# Side-chain replacements in a nanobody against an MqsR family toxin

A binder at this site must cover nonpolar side chains on a helix while accommodating the acidic residues among them and the basic residues on the neighbouring strands. Burying hydrocarbon is generally favourable, whereas taking water from a charged group is costly unless a polar partner replaces it. The target is a type II toxin-antitoxin system MqsR family toxin from Bacillales, and the binder is a 114-residue nanobody (VHH).

Target sequence: MMSEDHFVRDRIASFAEVEMLINTARDILHSENYYLEIQRNRRGEDPLDAFSTKNTLLALGFDVDDIAAEIRSLRLSDYVKTTVDLKRPDSPEFWVFEKTIQNRSVYIKFKIRHVKNKKIFCMSFHFPKWPITKKPYA

Starting design: DVQLQESGGGLVQAGGSLRLSCAASGSVSDFLATGWWRQAPGKEREFVARINFLGYTDLADSVKGRFTISIDSAENTLALQMNRLKPEDTAVYYCFAYLSGLYWGQGTQVTVSS

Here is the predicted structure of the unmutated complex.
């Protein structure tokens, strides 16, 4: 039986890599013409799933500006892991963080796309179904 | 894919100056950030200086007032001017570039003797 996780590789990035990622994301979100794309739903997702990005944002009362503010304030201690899609090894890696927002754990997964429009793509911004127990720089 | 090559390292007396250069295979004007980290024997790699795509610079507190980071667009290089060098500045200096991911040079040794 094949799982989707066979096509994904996780790693623990060095603290230098994580710091530079955080600083670069912050710089993009401070620029005048940044673009933040949010994947609110996944194909086939239960619309009532309390752990979806869409329903997490509704529960927090968050719009795109709130998400940008949370990414701007990420710290090294929030870092969880870095993920590459083995089917698309040329694409930028995803960076996974966890922070407490309104007294709840929130899983944040995003990447920086270097294109002419300095873009951040947030793939996940949701309450986790399972506790996040390892943060390498906490 | 970006390749980075440092040059200008060497042995210098305390109080002296040294200028590091970093040549890049791609245009330095396309980088989201570029700069320098250093690593002394037995220590973690530590931040030295960076310049971002907005033109803002940031330097570690330990080097403020002594080091200057710059880009030379004509030569397509990043430079680190290091003045009033101290023995504690002894390290391998790595240039970096952030484009679609992080790229490192191979490093250049700087040794400051008293």
């Amino acid at each position: 039986m094949m799982s989707e996780d066979h096509f994904v590789r996780d790693r623990i990035a060095s603290f230098a890599e994580v710091e530079m990622l955080i600083n670069t994301a912050r710089d993009i979100l401070h620029s005048e013409n940044y673009y933040l794309e949010i994947q609110r739903n996944r194909r086939g997702e239960d619309p009532l799933d309390a752990f979806s990005t869409k329903n997490t944002l509704l529960a927090l009362g968050f719009d795109v500006d709130d998400i940008a503010a949370e990414i701007r304030s990420l710290r090294l201690s929030d870092y969880v892991k870095t993920t590459v899609d083995l089917k698309r090894p040329d694409s930028p890696e995803f960076w996974v963080f966890e922070k407490t927002i309104q007294n709840r754990s929130v899983y944040i997964k995003f990447k920086i796309r270097h294109v002419k429009n300095k873009k951040i793509f947030c793939m996940s911004f949701h309450f986790p179904k399972w506790p996040i127990t390892k943060k390498p720089y906490a | 894919d970006v390749q980075l090559q440092e040059s200008g390292g060497g042995l210098v007396q305390a109080g002296g100056s040294l200028r590091l250069s970093c040549a890049a295979s791609g245009s330095v004007s396309d980088f989201l950030a570029t700069g320098w980290w250093r690593q002394a024997p037995g220590k973690e790699r530590e931040f030295v200086a960076r310049i971002n795509f907005l033109g803002y610079t940031d330097l570690a507190d330990s080097v403020k007032g002594r080091f200057t980071i710059s880009i030379d667009s004509a030569e397509n290089t990043l430079a680190l001017q290091m003045n009033r060098l101290k023995p504690e500045d002894t390290a391998v200096y790595y240039c970096f570039a952030y484009l679609s991911g992080l790229y490192w040079g191979q490093g250049t040794q700087v040794t400051v003797s008293s």

All structures and effects on binding are computed rather than measured, reflecting how a structure prediction model judges the interface. Numbering is sequential along each chain and follows no antibody scheme. Each step modifies the incumbent, the best design so far.

## Step 1: F96Q and L99P

In the binder's CDR3 loop, Phe96 rests on target Met20 and Leu99 on target His114. In the presence of F96Q and L99P, predicted binding appears greatly diminished, and the starting design is kept. The variant has no reliable pose. Losing the aromatic ring or constraining the loop with proline could each be responsible.

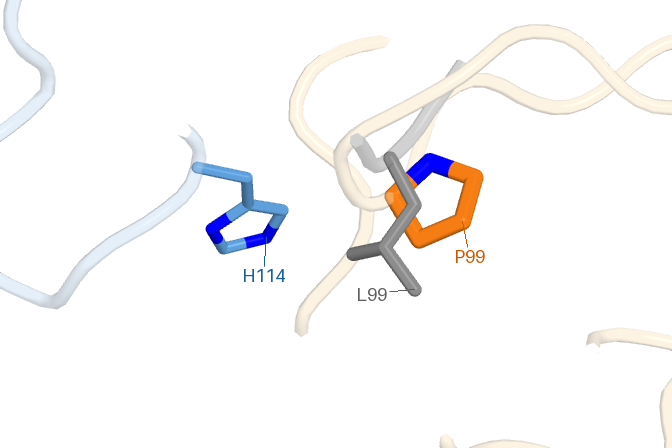
L99P is overlaid on the earlier pose beside target His114, with the old side chain gray, the new one orange and target residues blue. Only one of the repeated predictions is pictured each time, with dashes for its possible hydrogen bonds; the discussion ignores those that don't recur across predictions.

## Step 2: D30Y

Asp30 in CDR1 forms a backbone hydrogen bond to target His114. D30Y is predicted to be a strongly affinity-reducing change and is discarded. The model cannot place this variant with confidence. Tyrosine retains the same backbone groups, so its bulk or the lost charge may act by altering the loop's shape.

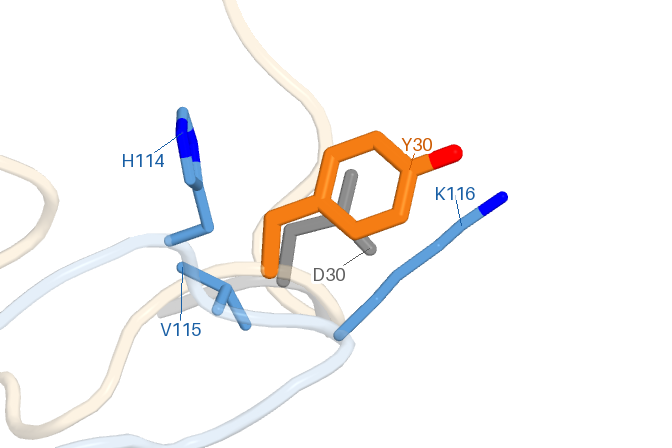
D30Y is shown with target His114, Val115 and Lys116.

## Step 3: R50L and S100H

Arg50 in CDR2 forms a salt bridge with target Asp27, while Ser100 in CDR3 only grazes target Pro92 and Ile112. When R50L and S100H are applied, contact with the target is expected to weaken sharply, so the incumbent stands. No dependable complex emerges. Leucine cannot pair with a carboxylate, which is a plausible cause, although the histidine may also contribute.

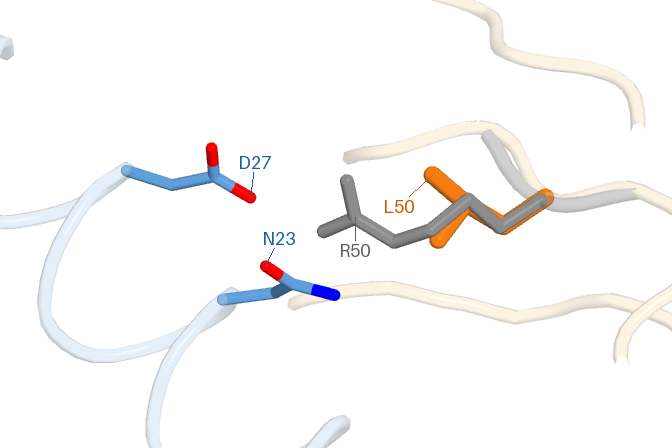
R50L is overlaid on the earlier pose beside target Asn23 and Asp27.

## Step 4: F96A

This replacement cuts the binder's Phe96, which lies against target Met20, back to a methyl group. In the model, F96A renders the binder far less sticky toward the target and is dropped. The binding geometry becomes uncertain. Methionine packs well against aromatic faces, and alanine probably leaves it uncovered.

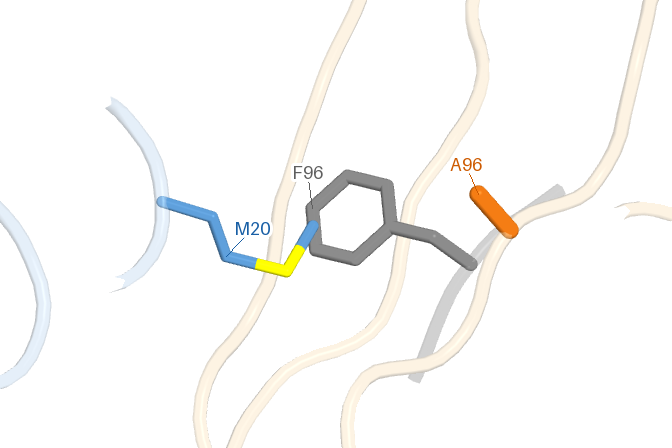
F96A is shown with target Met20.

## Step 5: F96N

Here the binder's Phe96 ring, beside target Met20, gives way to a small amide. With F96N, the binder is predicted to underperform the incumbent by a wide margin, and phenylalanine stays. Again no pose is trustworthy. Together with the alanine result, this suggests that the position needs a broad packing surface.

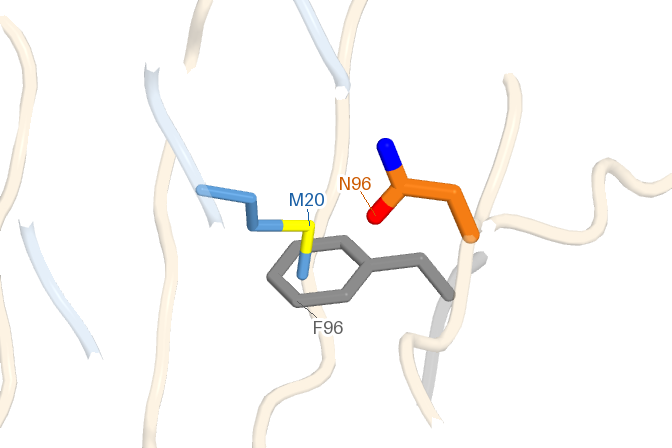
F96N is shown with target Met20.

## Step 6: L32V and F53P

Leu32 in CDR1 contacts target Thr24 and Lys118, and Phe53 in CDR2 covers target Asp27, Ile28, Ser31 and Lys118. With L32V and F53P in place, modelled engagement is far worse than the incumbent's, and neither is kept. The variant cannot be positioned reliably. Both side chains shrink and proline restricts the backbone, so either replacement might disrupt this patch.

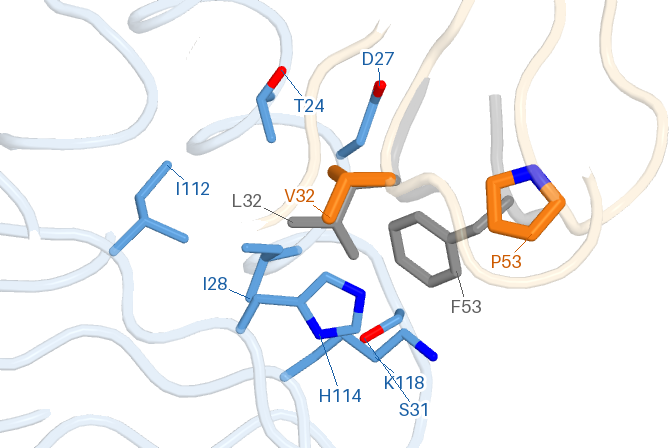
L32V and F53P are overlaid on the earlier pose beside target Thr24, Asp27, Ile28, Ser31, Ile112, His114 and Lys118.

## Step 7: L54H and Y98E

The binder's Leu54 brushes target Asp27 and Ser31, whereas its Tyr98 nestles against target Leu21, Thr24 and Ile112. In the presence of L54H and Y98E, computed binding appears much diminished, and the pair is rejected. No credible arrangement is found. A carboxylate would probably be costly in the largely nonpolar surroundings of position 98, but its effect is not isolated.

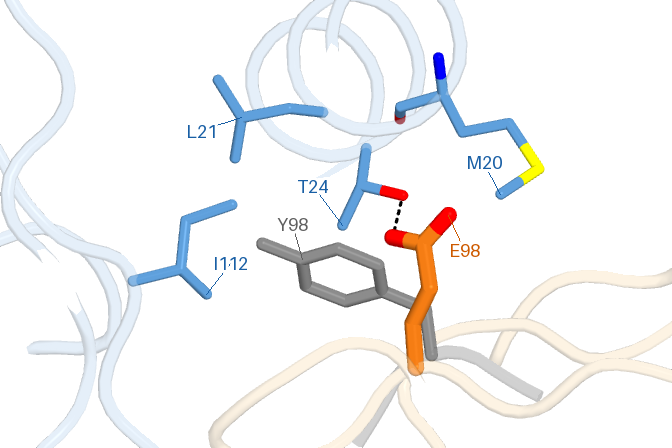
Y98E is shown with target Met20, Leu21, Thr24 and Ile112.

## Step 8: A33G

Ala33 in CDR1 makes only marginal contact with target Thr24. A33G is predicted to be an affinity-enhancing change, and this variant becomes the incumbent. Gly33 has no persistent target contact, but binder residues Trp37, Phe47 and Arg50 gain packing against target Glu19, Met20 and Asn23, respectively. Removing the methyl group, or freeing the backbone, may let the binder settle more closely on the helix.

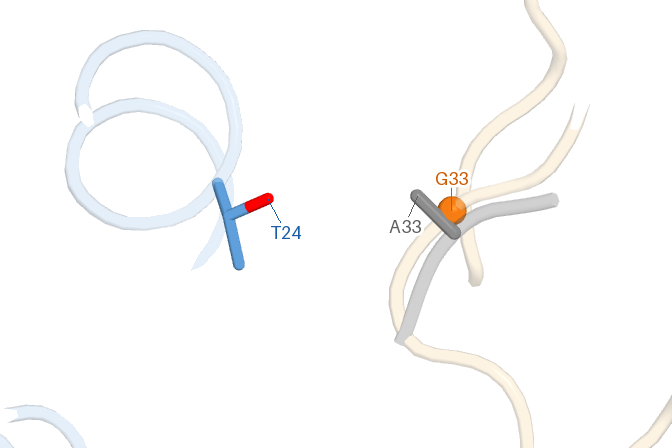
A33G is shown with target Thr24.

## Step 9: D30R and L32P

In the incumbent, Asp30 only skims target His114, and Leu32 lies against target Thr24, His114 and Lys118. When D30R and L32P are applied, contact is expected to weaken severely, and both are set aside. The pose is left in doubt. Charge reversal and the loss of a backbone NH to proline could each disturb CDR1.

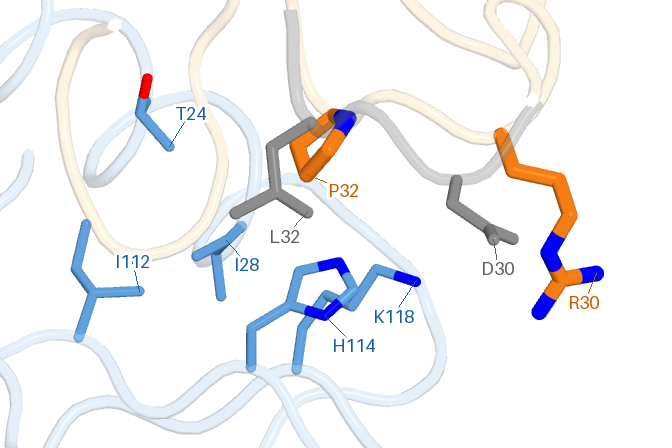
D30R and L32P are overlaid on the earlier pose beside target Thr24, Ile28, Ile112, His114 and Lys118.

## Step 10: D30H and L32V

The same binder residues are replaced: Asp30 at the edge of target His114, and Leu32 against target Thr24, His114 and Lys118. D30H and L32V are predicted to render the binder much less sticky, leaving the incumbent in place. The model settles on no convincing complex. Valine's shorter reach or the loss of aspartate may matter, and the two cannot be separated.

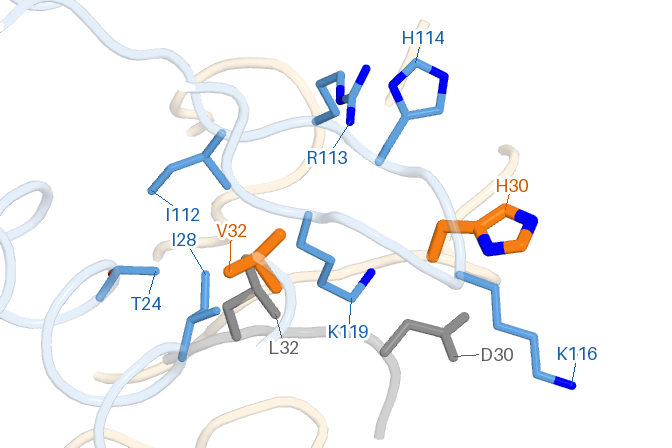
D30H and L32V are shown with target Thr24, Ile28, Ile112, Arg113, His114, Lys116 and Lys119.

## Step 11: F96Y

This replacement adds a hydroxyl to the binder's Phe96, the ring on target Met20. With F96Y, the binder is computed to underperform the incumbent, which is retained. Tyr96 still rests on Met20, so the contacts do not explain the decline. The hydroxyl may lack a suitable polar neighbour in this sequence.

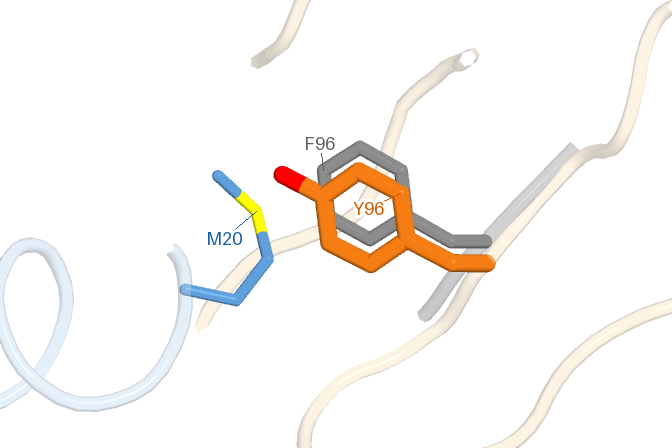
F96Y is shown with target Met20.

## Step 12: L102Q

Leu102 in CDR3 lies against target Glu17 and Met20. With L102Q in place, predicted engagement is far worse than the incumbent's, and the variant is discarded. It yields no reliable pose. With the binder's present side chains around Met20, an amide may not recover enough polar interaction to offset the loss of leucine.

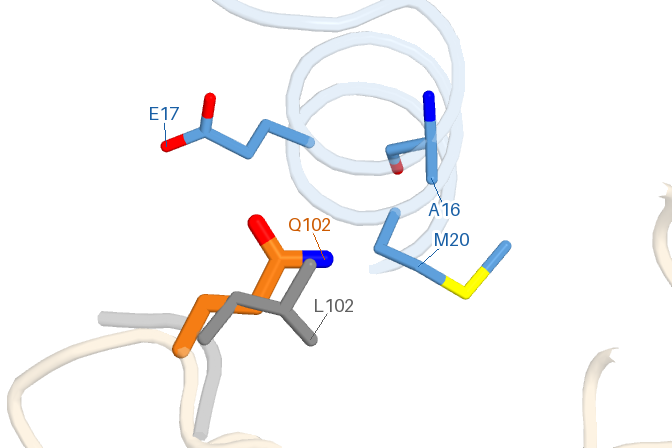
L102Q is overlaid on the earlier pose beside target Ala16, Glu17 and Met20.

## Step 13: S100E

The binder's Ser100 makes glancing contact with target Pro92. In the presence of S100E, predicted binding appears enhanced, and the replacement joins A33G in the incumbent. Glu100 likewise only grazes Pro92, so direct contacts do not account for the gain. Attraction to nearby basic target residues such as Arg113 is one possibility.

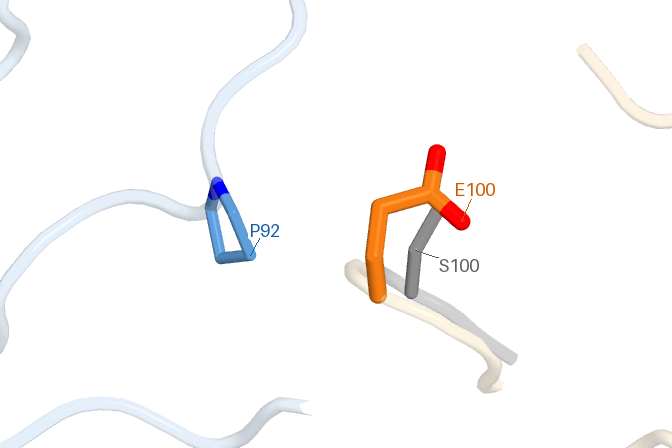
S100E is shown with target Pro92.

## Step 14: F96Y and L102Q

The binder's Phe96 and Leu102 both touch target Met20, and Leu102 also touches target Glu17. Together, F96Y and L102Q are predicted to enhance affinity, and both are carried forward.

Tyr96 and Gln102 preserve those contacts, and Gln102 adds a hydrogen bond to the Glu17 backbone. Elsewhere in the binder, Tyr98 gains packing on target Ile112 and Trp104 on Met20, while Phe47 loses its contact with Met20. Each replacement is unfavourable alone, which suggests that the two polar groups accommodate one another. However, Glu100 is absent from those single variants and may also contribute.

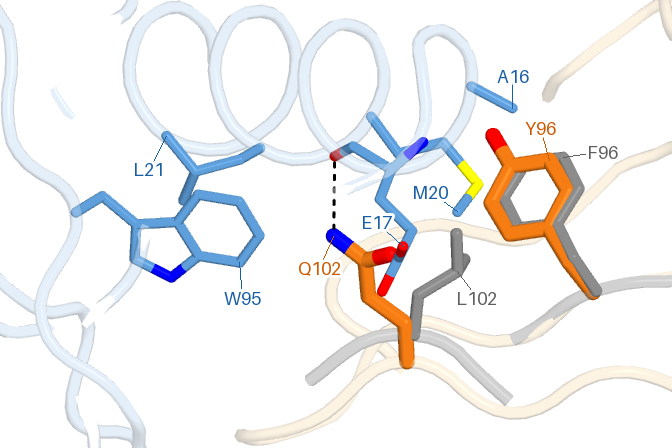
F96Y and L102Q are shown with target Ala16, Glu17, Met20, Leu21 and Trp95.

## Step 15: E100Y and Q102L

In the new incumbent, Glu100 lies against target Pro92, Arg113 and His114, forming a salt bridge with Arg113 and a hydrogen bond to the His114 backbone. The binder's Gln102 touches target Glu17 and Met20 and bonds to the Glu17 backbone. When E100Y and Q102L are applied, contact is expected to weaken greatly, and neither is adopted.

Tyr100 touches only His114, and Leu102 keeps the packing without the hydrogen bond. The pose shifts, and binder residues Leu32 and Phe53 lose target Lys118. The missing polar interactions are a likely cause, though the loss cannot be assigned to one position.

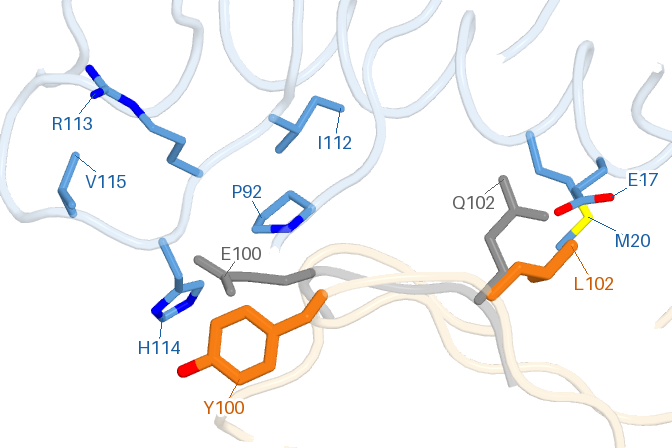
E100Y and Q102L are shown with target Glu17, Met20, Pro92, Ile112, Arg113, His114 and Val115.

## Step 16: L32V and Y96F

The binder's Leu32 contacts target Thr24, His114 and Lys118, and its Tyr96 contacts target Met20. In the model, L32V and Y96F render the binder far less sticky, so the incumbent stands.

Val32 keeps Thr24 and Lys118 but trades His114 for target Ile28. Phe96 stays on Met20, whereas the binder's Gln102 and Trp104 lose it. Phe96 is also paired with Gln102 in step 12, consistent with glutamine depending on the tyrosine, although valine may share responsibility.

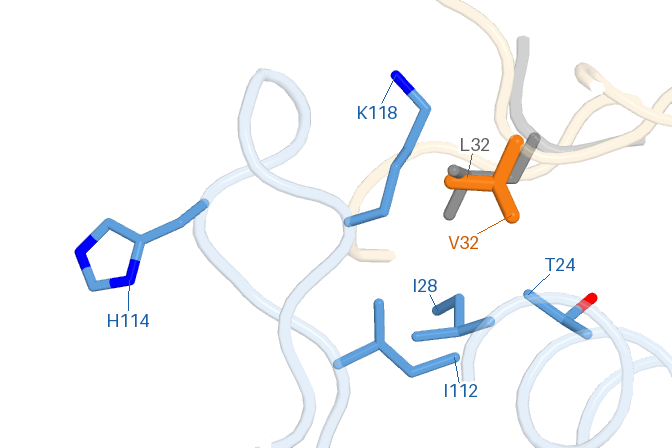
L32V is shown with target Thr24, Ile28, Ile112, His114 and Lys118.

## The design with A33G, F96Y, S100E and L102Q

The best design overall comes from step 14. Its predicted binding is far better than that of the starting design, and its interface is modelled with confidence.

Final sequence: DVQLQESGGGLVQAGGSLRLSCAASGSVSDFLGTGWWRQAPGKEREFVARINFLGYTDLADSVKGRFTISIDSAENTLALQMNRLKPEDTAVYYCYAYLEGQYWGQGTQVTVSS

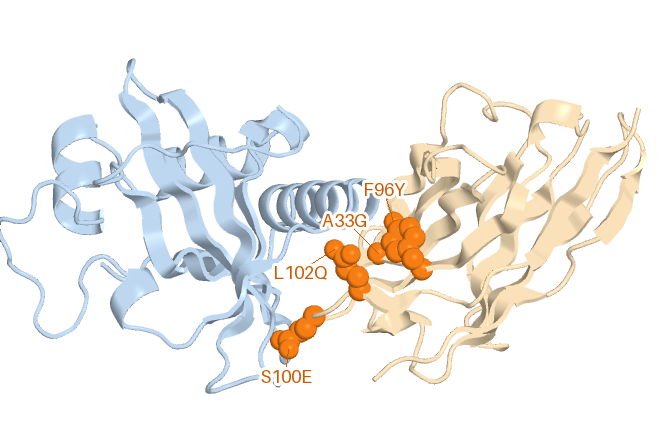
The whole final complex is shown with the target pale blue, the binder pale orange and the side chains that differ from the start as orange spheres.

## What this target wants from a binder

The predictions favour aromatic cover for target Met20, supplied by binder residues Trp37, Tyr96, Tyr98 and Trp104. Further along the helix, the binder's Leu32 and Phe53 provide nonpolar packing that extends to target Lys118. Glycine is preferred to alanine at binder position 33.

Around this core, the favoured design matches polar groups. Its Arg50 and Asn52 engage target Asp27, its Asp30 forms a backbone hydrogen bond to target His114, and its Glu100 pairs with target Arg113. Its Gln102 bonds to the backbone of target Glu17, but is favoured only alongside Tyr96 and Glu100, so replacements rejected singly can merit testing together.

The predictions argue against small side chains at binder position 96 and tyrosine at 30. Less directly, since the evidence comes from paired replacements, they disfavour proline in the contacting loops, valine at 32, a carboxylate at 98, and removal of the charges at 50 and 100.